# Tuning a minibinder against regulatory protein RecX

The target was regulatory protein RecX from Chromatiaceae, possibly a single domain of it.

Target sequence: MVDPPAPDEKSLFDSDALPGHDSLALEIRSRAIKLLTTREHSCLELQRKLEQRGYPPQAVRQVLDDLQRDDLLSEQRLAEAYVAERLGKGFGPVRIRFELREKGLSDAQIDPHLMLDDTQVLAVMARAHQRRFGPAARDDRATAAKRARFLEYRGFPSYLIARYLGDDG

Starting binder sequence: MTREEILERLEEGDEPLSNEEAKELIREVRALIARGEEDPEELEELIEEVEQDASIAESLERREAKA

Predicted starting complex, target first:
């Protein structure tokens, strides 16, 4: 009667996972593409999210480099889309720049998308102000200081805030 | 709170979140994650947005003197 063999050593070193390199890269890439399908991302944003999932930082970096080469990851498209969205929601250029810097973009990457003249910024500011405080004919529920603080929080430049509130009543 | 209500506070608010408000909202988002209702990356992103809002007043206020 032959004893059953000990657990097969081949099965122990036969770890069916490849050395992990190609299989891991495909997994990271698949996850990154799912994230990019929801919206554009910066490299820093994807790096952070993928590391949070436990992927090794070096493997993530290689995949992100590949995605940039394939134009599936583009910080230029992120900046363009983000600026348009935030302006539409009534945020000013000072805040938008801060937010894009937090996503890891340089000023050189941001500047081309924030080339707004004063008239354009005033229009965004006026819409945000009117949405919050209503028509100029409302009673003085808000003081000039409260209006200025709101516009500062929204990230509009101080000189334009002063001009707008000085002209607007 | 719902995810929509948290987003509305961030987009419609008059002033930055206080540290207390931010901690409360983060707790609410983590409760949503614990329920397993949606993709956790979307909810983790919301946590980052809450944290960013809470820090924004100091960052904007500390921008160079007259800038």
């Amino acid at each position: 009667m032959v004893d059953p063999p000990a657990p097969d050593e081949k099965s122990l070193f036969d770890s069916d996972a490849l050395p992990g390199h190609d299989s891991l890269a495909l997994e990271i890439r698949s996850r990154a593409i799912k994230l990019l399908t929801t919206r554009e991302h910066s490299c820093l944003e994807l790096q952070r999210k993928l590391e949070q999932r436990g992927y090794p930082p070096q493997a993530v970096r290689q995949v992100l480099d590949d995605l940039q080469r394939d134009d599936l990851l583009s910080e230029q498209r992120l900046a363009e889309a983000y600026v348009a969205e935030r302006l539409g929601k009534g945020f000013g250029p000072v805040r938008i720049r801060f937010e894009l810097r937090e996503k890891g973009l340089s000023d050189a990457q941001i500047d081309p998308h924030l080339m707004l003249d004063d008239t354009q910024v005033l229009a965004v500011m006026a819409r945000a102000h009117q949405r919050r405080f209503g028509p100029a004919a409302r009673d003085d529920r808000a003081t000039a200081a409260k209006r200025a603080r709101f516009l500062e929080y929204r990230g509009f430049p101080s000189y334009l805030i002063a001009r707008y509130l000085g002209d607007d009543g | 709170m719902t995810r929509e209500e948290i987003l509305e506070r961030l987009e419609e608010g008059d002033e930055p979140l206080s540290n207390e408000e931010a901690k409360e909202l983060i707790r609410e988002v983590r409760a949503l994650i614990a329920r397993g209702e949606e993709d956790p990356e979307e909810l983790e992103e919301l946590i980052e947005e809450v944290e960013q809002d809470a820090s924004i007043a100091e960052s904007l206020e500390r921008r160079e003197a007259k800038a």

All structures and binding changes here came from a computer model's assessment of each variant, not from measurement.

## 1. Glu15Tyr

Glu15, in a binder loop, made a backbone hydrogen bond to the target's Tyr153. Replacing it with tyrosine was computed to be unfavorable, so the starting design remained the parent. The new residue only grazed Tyr153, and the hydrogen bond disappeared. Binder Glu41 also lost target Leu35 and Arg53, suggesting that the disturbance spread beyond the loop.

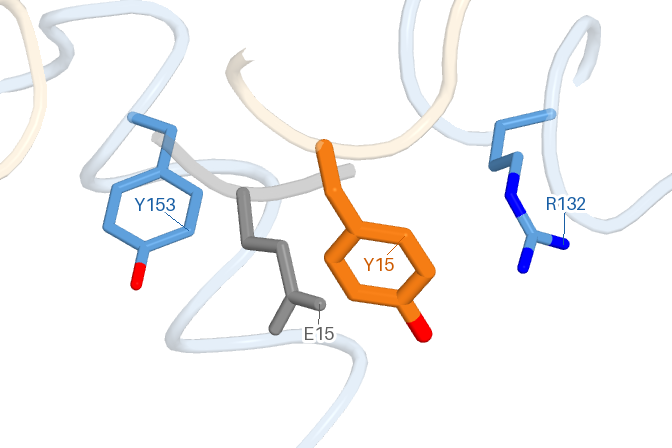
Glu15Tyr near target Arg132 and Tyr153, with the old side chain in gray, the new one in orange and target residues in blue. These views use one predicted model apiece and draw its polar contacts as dashes; some don't hold up in repeat predictions, and the text doesn't count them.

## 2. Leu60Tyr

Leu60, on the binder's third helix, rested against target Tyr153. This mutation was computed to be favorable, and the design became the parent. Tyr60 reached across target Val94, Arg95, Tyr153 and Gly155 and hydrogen-bonded to the backbone of Tyr153. The ring probably covered this surface better than leucine, while its hydroxyl offered a polar anchor.

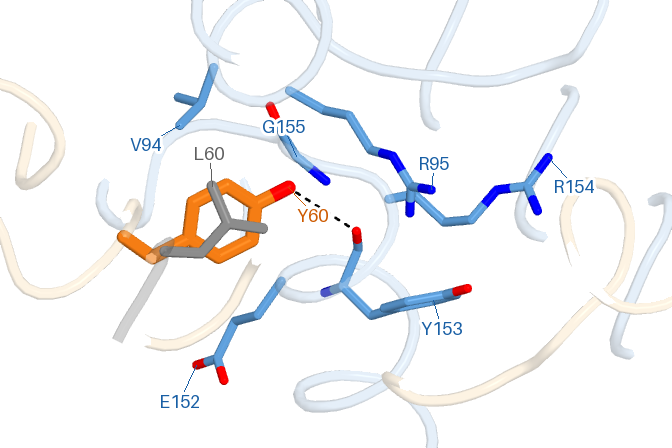
Leu60Tyr among target Val94, Arg95, Tyr153 and Gly155.

## 3. Glu45Gln

The binder's Glu45, also on helix 3, formed salt bridges with target Arg39 and Lys49. Its neutral counterpart, glutamine, was computed to be unfavorable and was dropped. Gln45 hardly engaged either partner, so it apparently gave up the charge attraction without establishing hydrogen bonds in return.

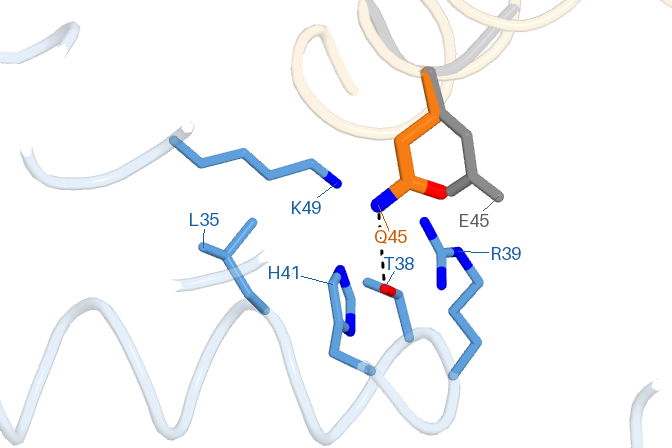
Glu45Gln near target Arg39 and Lys49, with the old binder overlaid on the new pose.

## 4. Leu10Phe + Glu41Ile + Ser59Val + Tyr60His

Leu10, on binder helix 1, brushed target Phe91, Arg95 and Tyr153. On helix 3, Glu41 paired with target Arg53, Ser59 lay against target Phe98, and Tyr60 covered the patch around target Tyr153.

Together, the mutations were computed to be strongly unfavorable, and the parent stayed. The variant could not be placed reliably on the target. Removing an acid and shrinking the ring at position 60 may both have hurt, but no single mutation could be blamed.

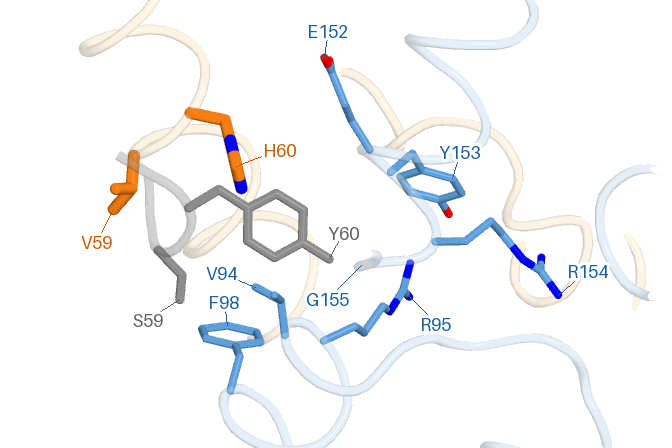
Tyr60His and Ser59Val near target Arg95, Phe98 and Tyr153, with the variant overlaid on the parent's pose.

## 5. Asp53Ile

From the middle of binder helix 3, Asp53 made a salt bridge to target Arg95 and a hydrogen bond to target Tyr153. Isoleucine was computed to be unfavorable here and was not kept. It found no consistent partner, the binder shifted, and binder Glu11 lost its hold on target Lys89 and Arg154. A bulky, wholly nonpolar group may have fitted this partly polar site poorly.

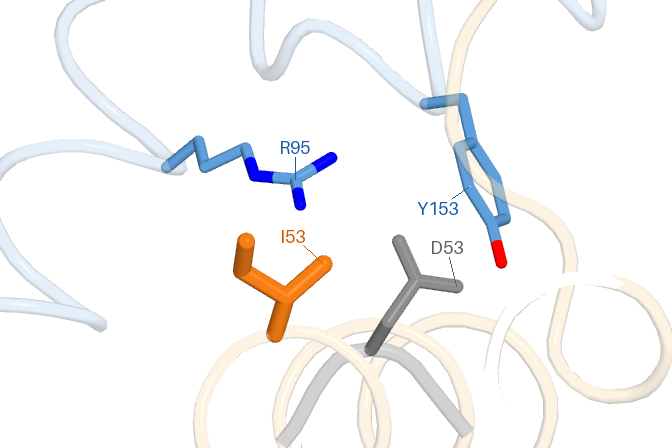
Asp53Ile beside target Arg95 and Tyr153.

## 6. Glu11Trp + Pro16Tyr + Glu48Asp + Tyr60Leu

Glu11, on binder helix 1, had a salt bridge to target Lys89 and a backbone hydrogen bond to target Arg154. The binder's loop residue Pro16 and its Tyr60 both leaned on target Tyr153, while Glu48 on helix 3 skimmed target Arg48 and Gln52.

The computed effect was highly unfavorable, and the design was discarded. No dependable pose emerged to explain it, although the set removed a charge pair and reversed the earlier gain at position 60.

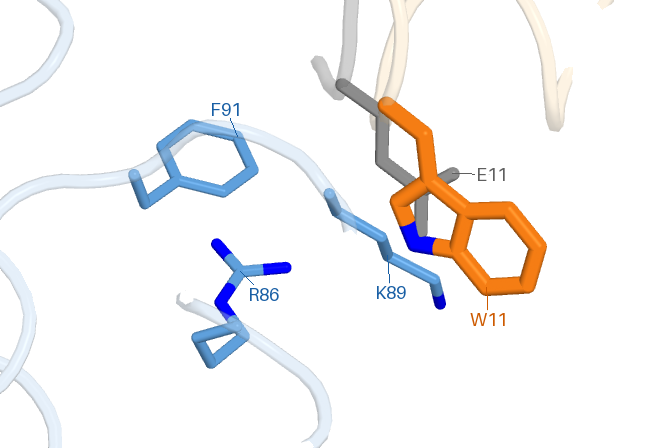
Glu11Trp near target Arg86, Lys89 and Phe91.

## 7. Glu11Asp + Glu41Asp + Ile56Val + Ser59Ala

Each mutation trimmed a binder side chain. Glu11 and Glu41 had paired with target Lys89 and Arg53, respectively. On helix 3, Ile56 had touched target Arg95, Phe98 and Tyr153, and Ser59 had touched Phe98.

The combination was computed to be favorable and became the parent. In a shifted pose, Asp11 bridged both target Arg86 and Lys89, Val56 and Ala59 stayed on Phe98, and Asp41 made only faint contact. Binder Gln52 gained hydrogen bonds to target Tyr82 and the Glu99 backbone, while Tyr60 lost its own to Tyr153. The smaller side chains may collectively have let the binder settle more comfortably.

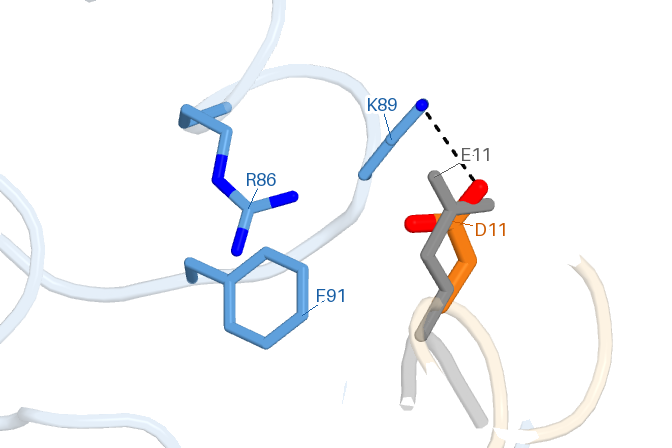
Glu11Asp near target Arg86, Lys89 and Phe91.

## 8. Asp53Thr

Binder Asp53 still held its salt bridge to target Arg95 and its hydrogen bond to Tyr153. The switch to threonine was computed to be favorable and was carried forward. Thr53 only brushed those residues, so the contacts did not explain the gain. The charge was evidently dispensable, and threonine's smaller size or hydroxyl may have set it apart from isoleucine.

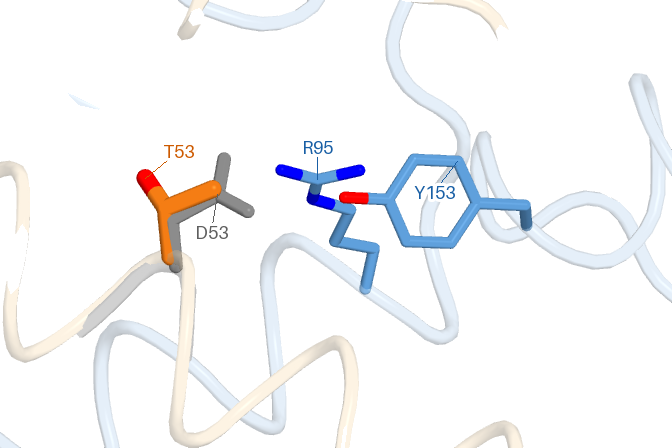
Asp53Thr beside target Arg95 and Tyr153.

## 9. Leu7Gln

Leu7, on binder helix 1, had no consistent contact with the target. Glutamine was computed to be favorable, giving a new parent. Gln7 just reached target Lys89, and the distant binder Glu48 gained a salt bridge to target Arg39. A polar amide may have suited the interface's charged rim, though the benefit could have been indirect.

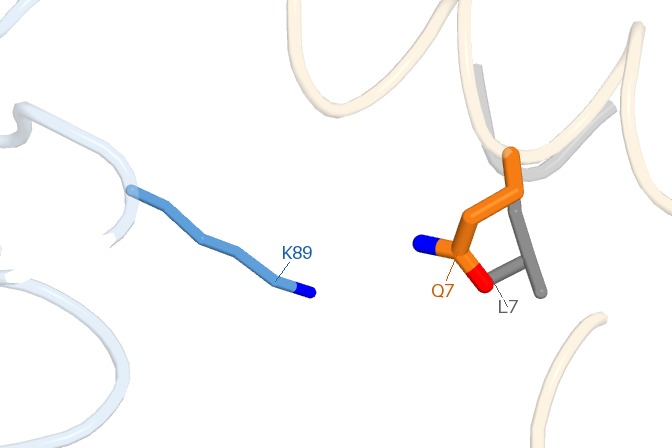
Leu7Gln near target Lys89.

## 10. Glu12Arg + Glu15Lys

This design reversed the charges of binder Glu12, which paired with target Arg131 from helix 1, and loop residue Glu15, which grazed target Tyr153. The pair was computed to be unfavorable and was set aside. Arg12 made a backbone hydrogen bond to target Arg154 but lost the salt bridge, and Lys15 stayed peripheral. Added positive charge was plausibly a poor match for this arginine-rich region.

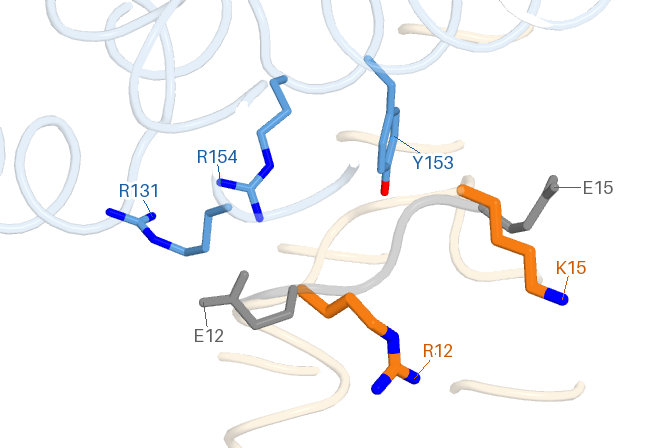
Glu12Arg and Glu15Lys near target Arg131, Tyr153 and Arg154.

## 11. Ser55Lys

Ser55, on binder helix 3, hydrogen-bonded to target Glu102. Lysine was computed to be about neutral, so serine stayed. Lys55 formed a salt bridge with the same glutamate, probably trading one polar interaction for another of similar worth.

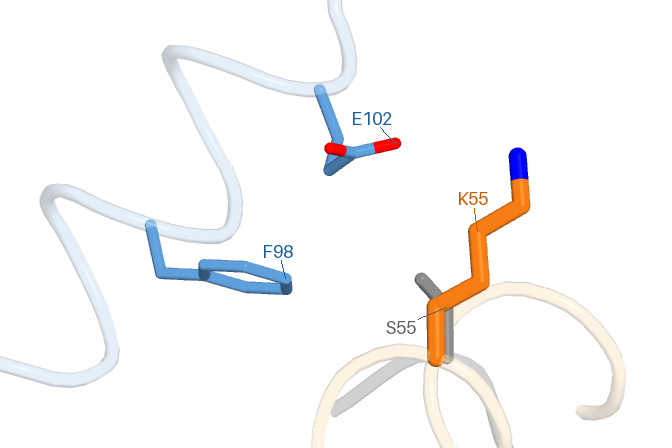
Ser55Lys beside target Phe98 and Glu102.

## 12. Glu45Asn + Gln52Leu

Binder Glu45 bridged target Arg39 and Lys49. Two turns along the helix, Gln52 hydrogen-bonded to target Tyr82 and the Glu99 backbone. The double mutation was computed to be favorable and became the parent.

Asn45 hydrogen-bonded to target Thr38 and Lys49 while lying against Arg39, and Leu52 nestled against target Glu99 and Glu102. Binder Asp39 also gained a salt bridge to target Lys34. The shorter amide may have found a geometry that Gln45 had missed, and leucine may have suited the glutamates' carbon stems, but neither mutation was tested alone.

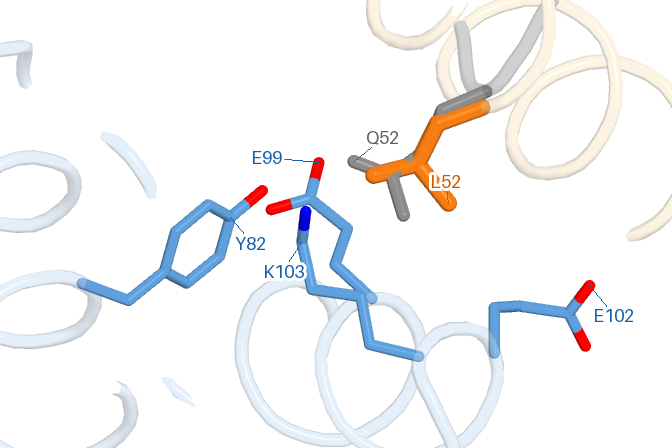
Gln52Leu among target Tyr82, Glu99, Glu102 and Lys103.

## 13. Leu52Tyr

Tyrosine next replaced the binder leucine lying against target Glu99 and Glu102. It was computed to be strongly unfavorable, and Leu52 was retained. Tyr52 added contact with target Lys103 and a hydrogen bond to the Glu99 backbone, but binder Asp11, Asp39 and Asp41 lost salt bridges to target Arg86, Lys34 and Arg31, respectively. Accommodating the ring probably cost more elsewhere than it gained locally.

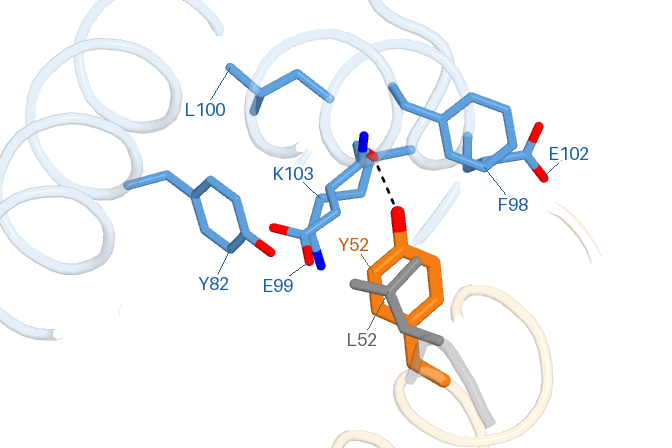
Leu52Tyr among target Tyr82, Glu99, Glu102 and Lys103.

## 14. Glu42Ser

Glu42, near the start of binder helix 3, rested on target Thr38. Computed binding was essentially unchanged with serine, and the parent was kept. Ser42 scarcely reached Thr38, suggesting that this contact contributed little.

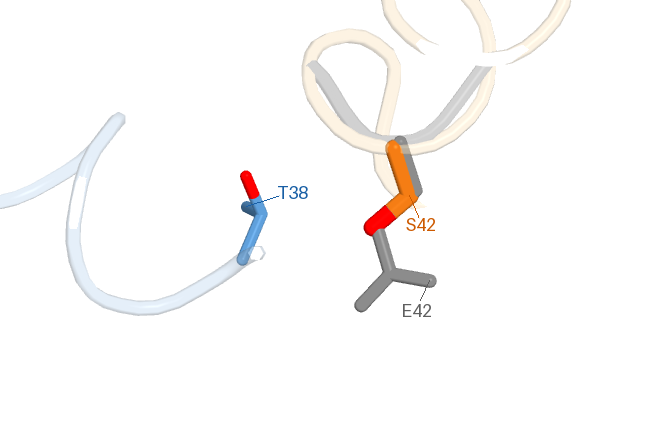
Glu42Ser beside target Thr38.

## 15. Glu12Arg + Val56Phe

Binder Glu12 paired with target Arg131, and Val56 sat against target Arg95, Phe98 and Glu99. Changing both was computed to be roughly neutral, so neither mutation was adopted. Arg12 again exchanged its salt bridge for a backbone hydrogen bond to target Arg154. Phe56 touched target Arg95, Phe98 and Tyr153, while binder Asp11 lost target Arg86. Gains and losses may have cancelled, or both mutations may have mattered little.

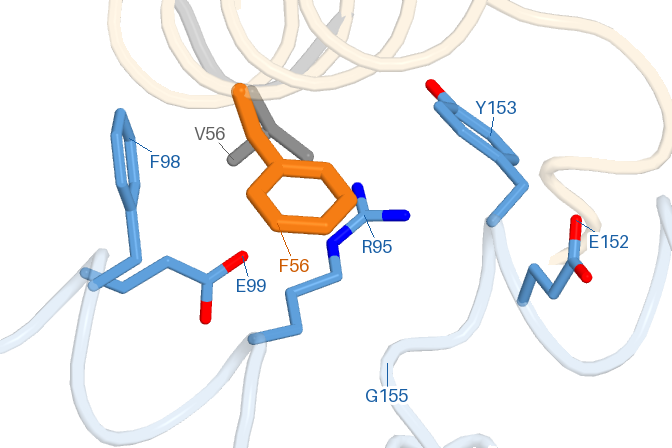
Val56Phe near target Arg95, Phe98, Glu99 and Tyr153.

## 16. Leu10Ala + Asp41Pro + Ala57His + Arg63Tyr

Binder Asp41 now bridged target Arg31 and Lys34 and lay against Leu35. Binder Leu10 and Ala57 lightly touched target Phe91 and Tyr153, respectively, while Arg63, late in helix 3, had no lasting partner.

This set was computed to be very unfavorable and was rejected. His57 met Tyr153, but Pro41 could form no salt bridges, and binder Asp11 and Glu12 lost theirs to target Arg86 and Arg131. Glu12 turned instead to target Arg95 and Tyr153. Losing the acid at position 41 plausibly contributed, though its effect was not isolated.

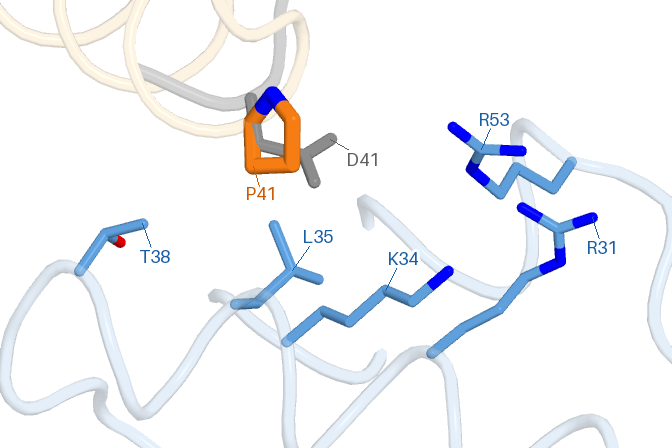
Asp41Pro near target Arg31, Lys34, Leu35 and Thr38.

## 17. Leu17Ile

Leu17, in a binder loop, made a backbone hydrogen bond to target Tyr153. Isoleucine was computed to make little difference and was not carried forward. Ile17 kept only a glancing contact, implying that the bond was not essential.

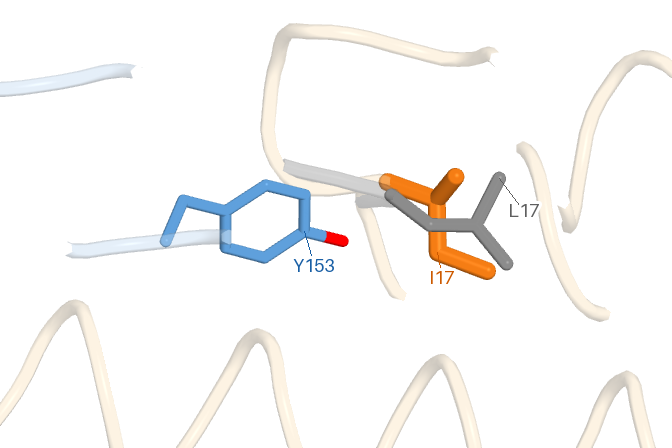
Leu17Ile beside target Tyr153.

## What RecX wanted from a binder

Design 12 was the best overall, with a confidently modelled interface and predicted binding far more favorable than at the start. It carried Leu7Gln + Glu11Asp + Glu41Asp + Glu45Asn + Gln52Leu + Asp53Thr + Ile56Val + Ser59Ala + Leu60Tyr.

Final binder sequence: MTREEIQERLDEGDEPLSNEEAKELIREVRALIARGEEDPDELENLIEEVELTASVAEAYERREAKA

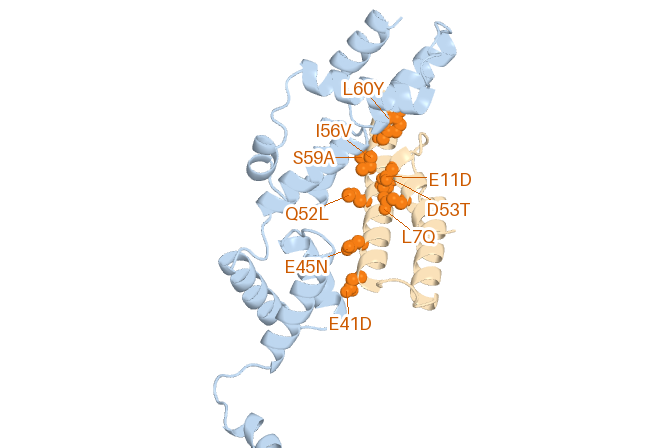
The final complex, with the target in pale blue, the binder in pale orange and side chains that differ from the start as orange spheres.

The predictions favored acids facing the target's basic patches. Binder Asp11 paired with target Arg86 and Lys89, Glu12 and Asp14 with target Arg131 and Arg132, Asp39 and Asp41 with the target's Arg31 and Lys34 patch, and Glu48 with target Arg39 and Lys49. At binder position 45, a charged or hydrogen-bonding side chain that actually engaged Lys49 appeared preferable.

Along binder helix 3, they favored tyrosine at 60 against target Tyr153, leucine at 52 against target Glu99 and Glu102, and small, polar threonine at 53. Compact Val56 and Ala59 covered target Phe98, though they arrived as part of a group. On helix 1, polar glutamine was preferred at the peripheral position 7.

The predictions argued against tyrosine at binder positions 15 or 52, isoleucine at 53, glutamine at 45, and making 12 and 15 positive together. They also favored judging each mutation across the whole interface, since extra local contacts could come at the expense of distant salt bridges.